Client: Which surface of the target, the single-stranded DNA-binding protein SsbB from Eubacteriales, does this 88-residue minibinder cover?

Target: MLNEVILVGRLVDDPLTIKKPPESITLETIRGYKNGDGRYDSDFLEVKLWRGVSQTLMNQAHQGSLVTIKGRLEQHAANMEIIAEKVSLLDPYIR

Starting binder: NNDDDLRNYWIVVLRISPEGKVLSASVRPLAPGAQDDTPAEILAEIESVEVDGDRAVVTVKPGVEVNVVPFLDDDGRIDNLVLILRRQ

Structure prediction before any mutation:
Amino acid sequence: MLNEVILVGRLVDDPLTIKKPPESITLETIRGYKNGDGRYDSDFLEVKLWRGVSQTLMNQAHQGSLVTIKGRLEQHAANMEIIAEKVSLLDPYIR
Amino acid sequence: NNDDDLRNYWIVVLRISPEGKVLSASVRPLAPGAQDDTPAEILAEIESVEVDGDRAVVTVKPGVEVNVVPFLDDDGRIDNLVLILRRQ
Repeated sequence: MLNEVILVGRLVDDPLTIKKPPESITLETIRGYKNGDGRYDSDFLEVKLWRGVSQTLMNQAHQGSLVTIKGRLEQHAANMEIIAEKVSLLDPYIR
Repeated sequence: NNDDDLRNYWIVVLRISPEGKVLSASVRPLAPGAQDDTPAEILAEIESVEVDGDRAVVTVKPGVEVNVVPFLDDDGRIDNLVLILRRQ
């Protein structure tokens, strides 16, 4: 069975204001289509992180860092959660 | 550095079959807001995608820059490519 999520987005959280590696982050992702006004809109998606992934990300990233994740969807009660399994920082590729 | 204009950047995510074939593409701008370009126009900037195991070669039109970030499956084969395209 296929259950795979690939996301690319900008880190909304500010690592400088976080005392502990968080259990989740928020990524601003941009929709792949224009709205009625000809604009590309944002979605703000919560992504759950495994502890090691969270610590590594917070050590290397800054607010607005471009982040790619590979993960999966999981249902928890009435909510669907995005679980990151692998993370890459893309800022070195935008120069 | 005048490459900081995020409106020139686009993200393309390619799903890759075990045989190295492109199964699907997702195209999104890097920044929100007003934009003249469309996903179809961005896809047209990619001339070829060749995938063999853990290696990929992506060719783009002149005047376009591309950076390629692969994701591997458990067998060490590319199953997704994230392309960061910069136009002009």

Consultant: Mostly strands and neighbouring loops. The target offers hydrophobic side chains such as I6, V8, I30, Y40, L90, Y93 and I94, with charged ones like E4, R10 and K70 nearby. Every structure and binding effect here is computed, and none is measured. Each variant is built on, and compared with, the best design so far, the incumbent.

Client: Is the binder's A34V variant worse at binding than the starting design?

Consultant: No, it is predicted to be better, and becomes the incumbent. This loop alanine only grazes target G38 and R39, whereas valine rests against R39. Its branched side chain probably covers more of the arginine's nonpolar stem.

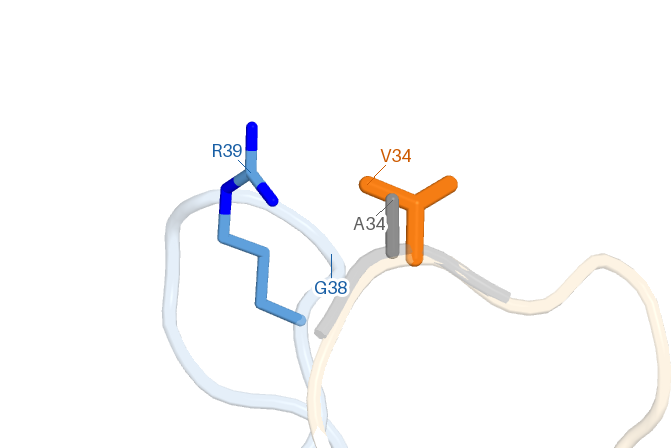
A34V beside target G38 and R39, with the old side chain gray, the new one orange and target residues blue. The close-ups each come from a single predicted structure, whose polar contacts are dashed; a bond that most other predictions lack is treated as absent in the text.

Client: Should I11Y, P29R, D37K and I84D together be avoided?

Consultant: Yes, predicted binding drops sharply, and the binder shifts position. Y11 still meets target V8, but R29 gives up target I30 while hydrogen-bonding to Y40, and K37 loses a backbone bond to that tyrosine. D84 puts a charge where isoleucine lay against target L90 and Y93, which is plausibly costly, though the substitutions can't be separated.

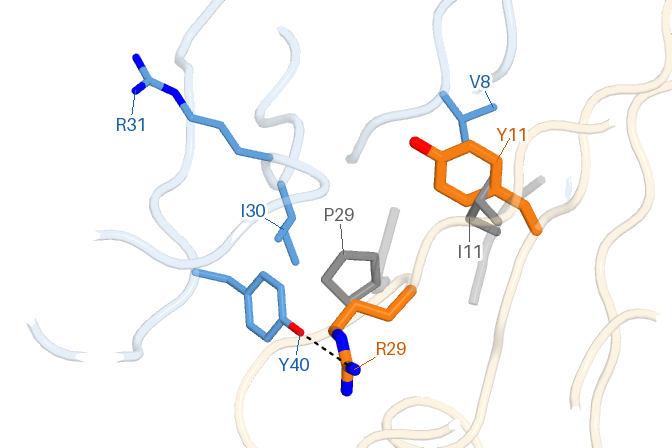
P29R and I11Y with target V8, I30, R31 and Y40.

Client: How does P29F alter recognition of the target?

Consultant: Modelled recognition worsens. Proline, on the binder's second strand, touches both I30 and Y40 of the target; phenylalanine keeps only Y40. Binder R28 and G33 also lose their hydrogen bonds to the target's backbone, suggesting that the larger ring unsettles a close fit.

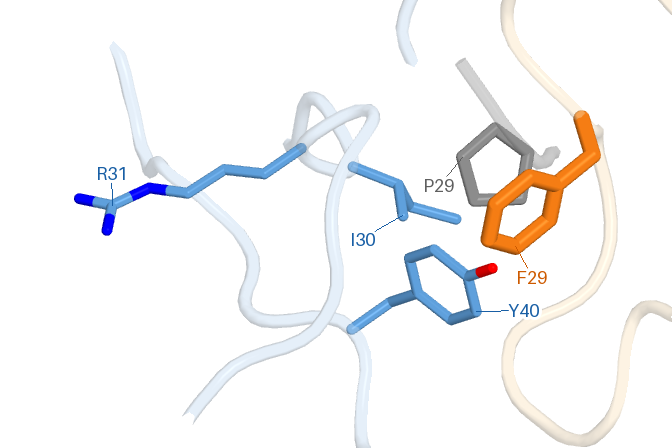
P29F with target I30, R31 and Y40.

Client: Is R28W a worse binder than the incumbent?

Consultant: Yes, it is predicted to be worse. Arginine on this strand donates a hydrogen bond to the backbone of target I30. Tryptophan instead lies against target R31 and G32, and that contact apparently doesn't repay the lost bond.

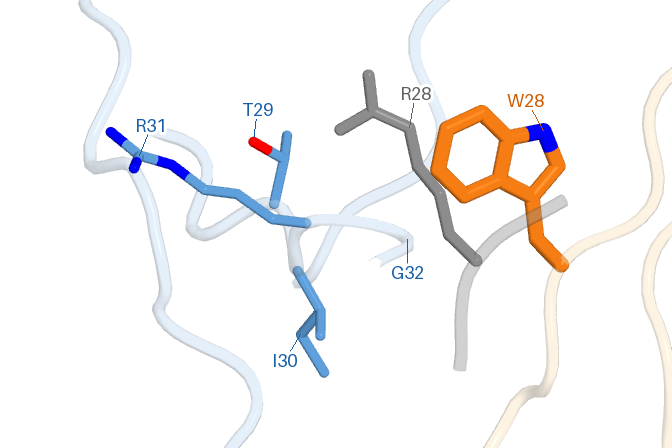
R28W with target T29, I30, R31 and G32.

Client: Should I avoid combining I11V, R15L, A31E and I84T?

Consultant: Yes, computed binding falls. V11 retains target V8, L15 remains marginal, and E31 gains a salt bridge with target R10. However, T84 leaves target Y93 and hardly reaches L90, while binder Y9 and L30 lose target I94. The thinner hydrophobic cover may outweigh the new bridge.

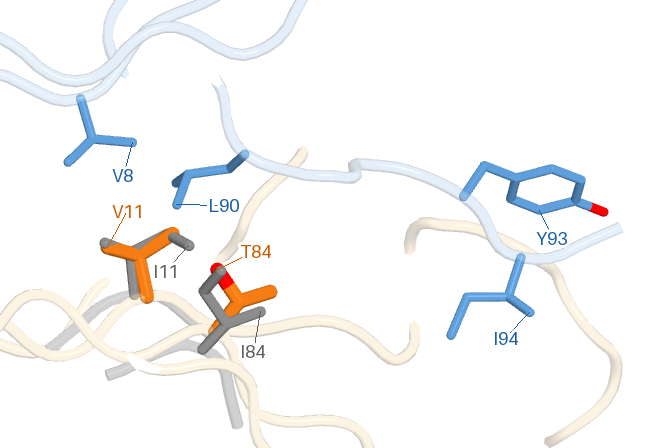
I84T and I11V with target V8, L90, Y93 and I94.

Client: What does V69N do to recognition?

Consultant: It is essentially unchanged in the prediction, so the incumbent stays. Valine on the fifth strand touches target L90 and Y93; asparagine keeps only L90. Binder D36 gains a backbone hydrogen bond to target K34, which might compensate.

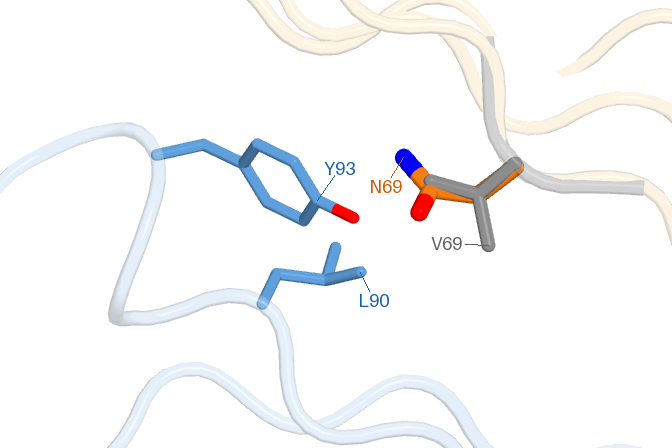
V69N with target L90 and Y93.

Client: Does G33K bind less well than the incumbent?

Consultant: Yes, it is expected to. The loop glycine forms a backbone-to-backbone hydrogen bond with target Y40. Lysine loses it, and binder D37 loses its own bond to Y40. A positive charge may also be unwelcome near target R39.

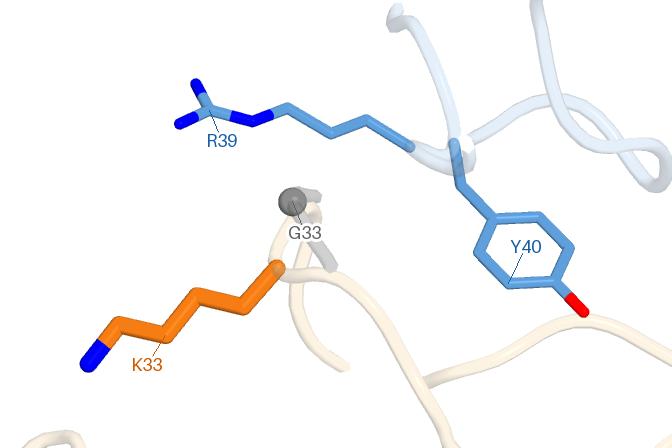
G33K with target R39 and Y40.

Client: Is the set L72M, D79E and V82A one to avoid?

Consultant: Not necessarily; it is predicted to be neutral, and isn't kept. M72 loses backbone bonds to target K70 and K86, and A82 gives up only faint contacts. E79 preserves the salt bridge to target K70 without aspartate's closeness to the like-charged target E4, so gains and losses may cancel.

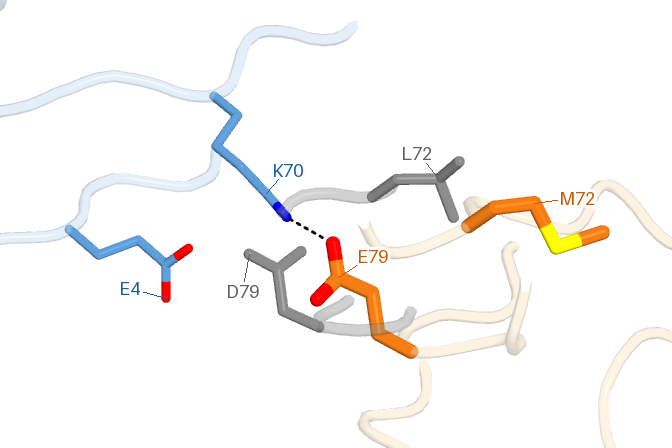
D79E and L72M with target E4 and K70.

Client: How do Y9F, P32W and V82L affect recognition?

Consultant: Predicted recognition is far worse, and the binder can't be placed reliably, leaving no new contacts to interpret. In the incumbent, Y9 touches target I94 and bonds to the backbone of R95, P32 lies against target I30, and V82 skims target V8, T68 and L90. Crowding by the larger side chains is only a guess.

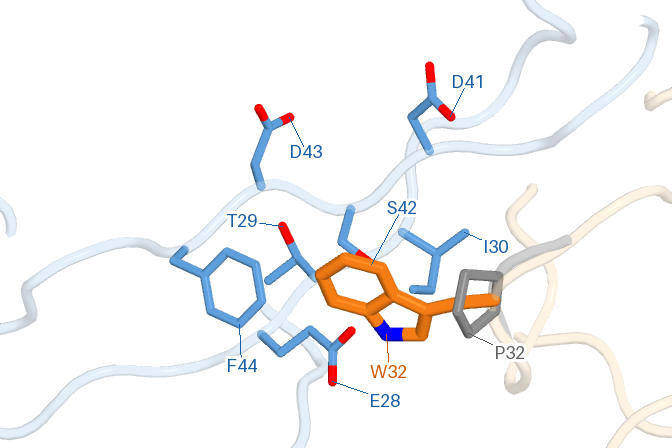
P32W laid onto the earlier design's pose, with target E28, T29, I30, D41, S42, D43 and F44.

Client: Is the variant with L6E, R28Q and P32K worse than the incumbent?

Consultant: No, it is modelled as better and takes over. E6 turns a glancing contact with target R10 into a salt bridge. K32 pairs with target E28 while still touching I30. Q28, whose amide can both donate and accept, keeps the bond to target I30's backbone and adds bonds to T29 and the backbone of V8. All look useful, but none is tested alone.

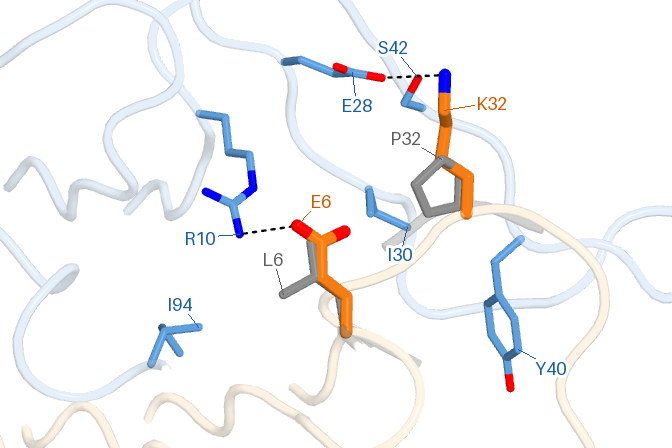
P32K and L6E with target R10, E28, I30, Y40, S42 and I94.

Client: Should Y9F, K32R and Q35H be avoided?

Consultant: Not necessarily; predicted binding is about level, and the incumbent stands. F9 keeps target I94 but, lacking a hydroxyl, loses the bond to R95. R32 maintains the bridge to target E28, and H35 stays against target Y40 while losing a backbone bond to K34. Y9F being tolerated here points toward P32W or V82L in the earlier collapse.

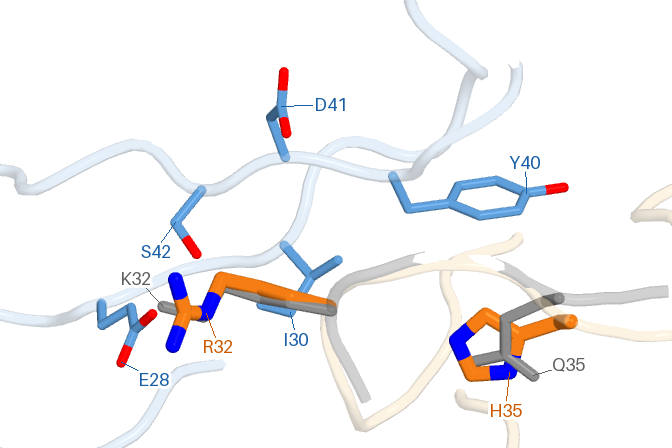
K32R and Q35H with target E28, I30, Y40, D41 and S42.

Client: How does recognition change with D3Q, L30Y, P39Q and Q88W?

Consultant: It worsens greatly in the model. Q3, Q39 and W88 make no lasting contact, and their predecessors made little or none. Y30 keeps leucine's contacts with target L66 and I94 and adds a hydrogen bond to R10, but binder G33 and Q35 lose target Y40. These changes don't clearly explain so large a drop.

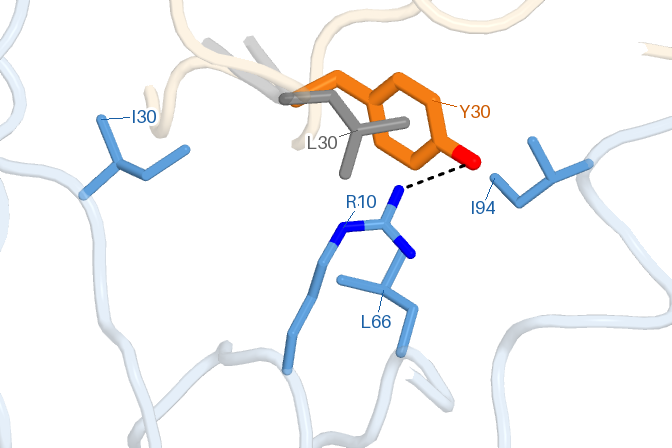
L30Y with target R10, I30, L66 and I94.

Client: Do E6P, V27L and V82A make a worse binder?

Consultant: Yes, according to the prediction. P6 can't form the salt bridge to target R10, and A82 no longer reaches target T68. L27, like valine, only brushes target G32. Binder Q28 also loses its bond to target I30, so several losses could contribute.

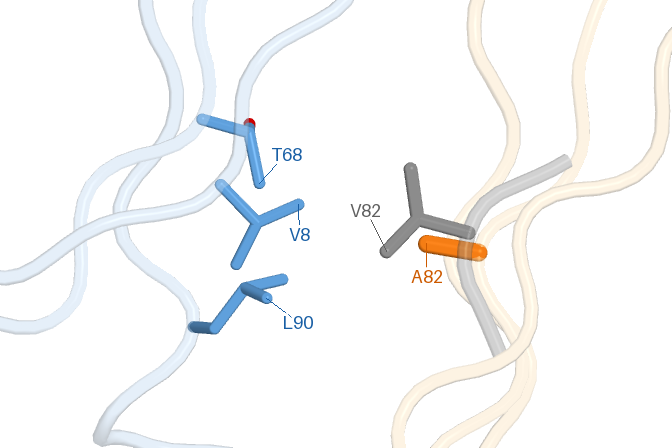
V82A with target V8, T68 and L90.

Client: Should G33D be avoided?

Consultant: Not necessarily; it is computed to be neutral and isn't adopted. Aspartate loses the backbone bond to target Y40, as lysine did, but binder D36 gains a salt bridge to target K34 and binder K32 a hydrogen bond to target S42. Glycine's bond therefore seems replaceable when other contacts compensate.

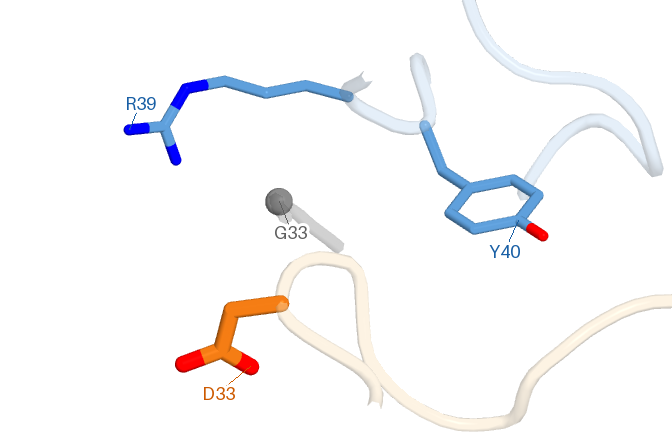
G33D with target R39 and Y40.

Client: What effect does A31E have on recognition?

Consultant: Predicted recognition is about unchanged, so alanine stays. Both residues merely skim target I30 from this loop. The glutamate forms no bridge to target R10 this time, perhaps because binder E6 now pairs with it.

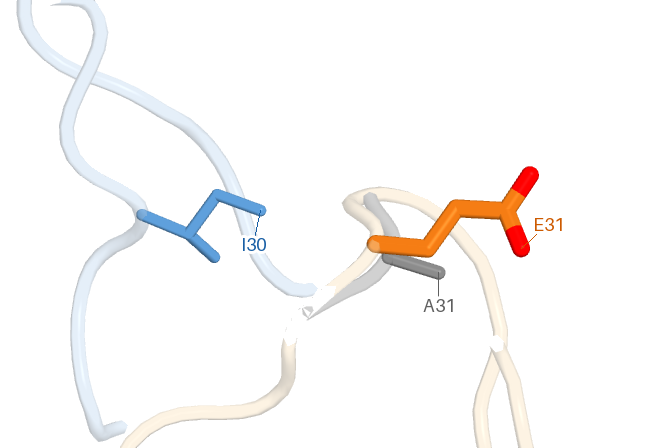
A31E with target I30.

Client: Is the combination of Y9F, P29R, E65M and D79E worse than the incumbent?

Consultant: Yes, it is predicted to bind less well. R29 keeps target I30 and hydrogen-bonds to Y40, and E79 bridges target K70 and K86. But F9 loses its hydrogen bond to target R95, M65 loses a salt bridge to the same residue, and binder Q28 loses target T29. Releasing R95 and disturbing the second strand are both plausible causes.

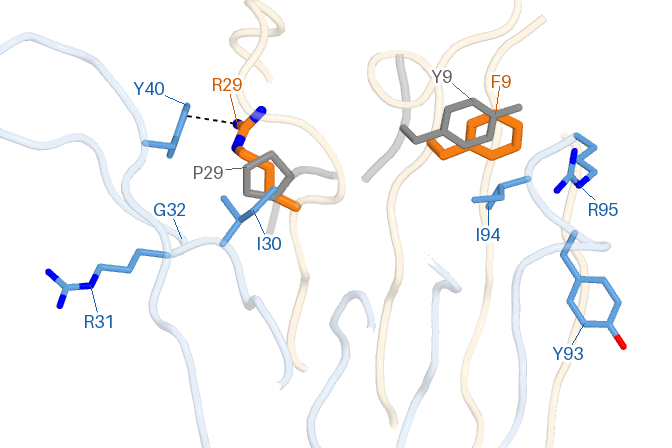
P29R and Y9F with target I30, R31, G32, Y40, Y93, I94 and R95.

Client: Should I steer clear of A31V, G33D, V34A and Q35P together?

Consultant: No, they boost predicted binding and form the new incumbent. V31 remains peripheral, D33 and P35 loosen the hold on target Y40, and returning to A34 gives up target R39. Binder D36 bridges target K34 and binder K32 bonds to target S42, but G33D alone did that without benefit. Proline may stiffen the loop favorably; the contacts don't settle it.

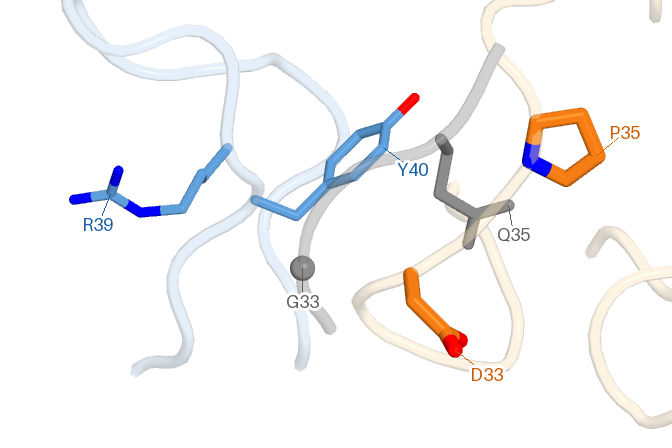
Q35P and G33D with target R39 and Y40.

Client: How do D4A, V13L and N80Q alter recognition?

Consultant: Computed recognition declines. A4 loses only a faint contact with target R95. L13 and Q80 both still touch target I6, and Q80 still bonds to target E4. Yet binder F71 loses target S88 and binder L72 its bond to target K70, so the longer side chains may nudge the neighbouring strand away.

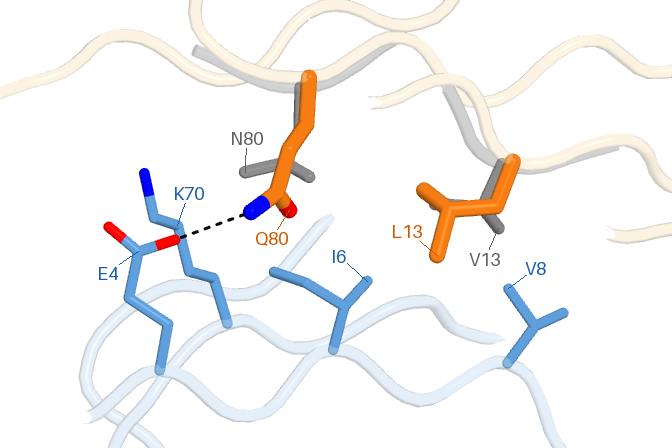
N80Q and V13L with target E4, I6, V8 and K70.

Client: Is the variant carrying P29Q, P35G, D36S and N80E worse at binding?

Consultant: Yes, far worse in the prediction. Q29 bonds to target Y40 but leaves I30, S36 loses the bridge to target K34, and G35 probably makes the loop more flexible. E80 gains a bridge to target K70, but replaces a hydrogen bond to target E4 with a nearby like charge. No single substitution can be blamed.

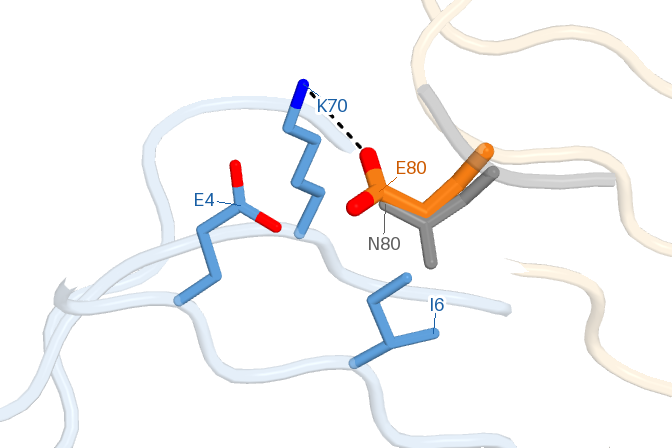
N80E with target E4, I6 and K70.

Client: Which design comes out best overall?

Consultant: The one carrying L6E, R28Q, A31V, P32K, G33D and Q35P, with position 34 back to alanine. It is predicted to bind far better than the starting design, with a confidently modelled interface.

Final binder: NNDDDERNYWIVVLRISPEGKVLSASVQPLVKDAPDDTPAEILAEIESVEVDGDRAVVTVKPGVEVNVVPFLDDDGRIDNLVLILRRQ

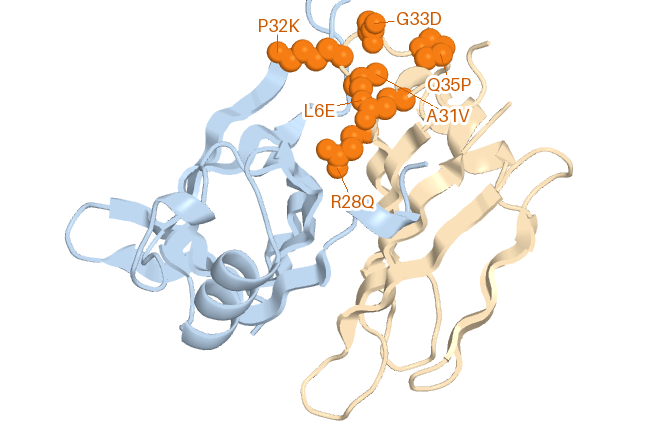
The whole final complex, with the target pale blue, the binder pale orange and side chains that differ from the start as orange spheres.

Client: So what does this target want from a binder?

Consultant: The predictions favor snug hydrophobic contacts supported by matched charges. Binder I11 and V13 cover target V8 and I6; Y9 and L30 cover target I94; I84 covers target L90 and Y93, helped by the more tolerant position 69. Binder F71 lies across target T68, K70, K86 and S88. Compact proline suits position 29, against target I30 and Y40, and every variant replacing it fares worse.

Among polar contacts, they favor acids at binder positions 6, 36 and 79, facing target R10, K34 and K70, and a base at 32, facing target E28. Position 28 suits a side chain that hydrogen-bonds to target I30's backbone, and position 80 a short, neutral amide for target E4.

They disfavor the bulky aromatics tried at 28 and 29, and lysine at 33. Tryptophan at 32, polar residues at 84 and an acid at 80 also look risky, although that evidence, like the support for most of the favored charge pairs, comes from combined substitutions.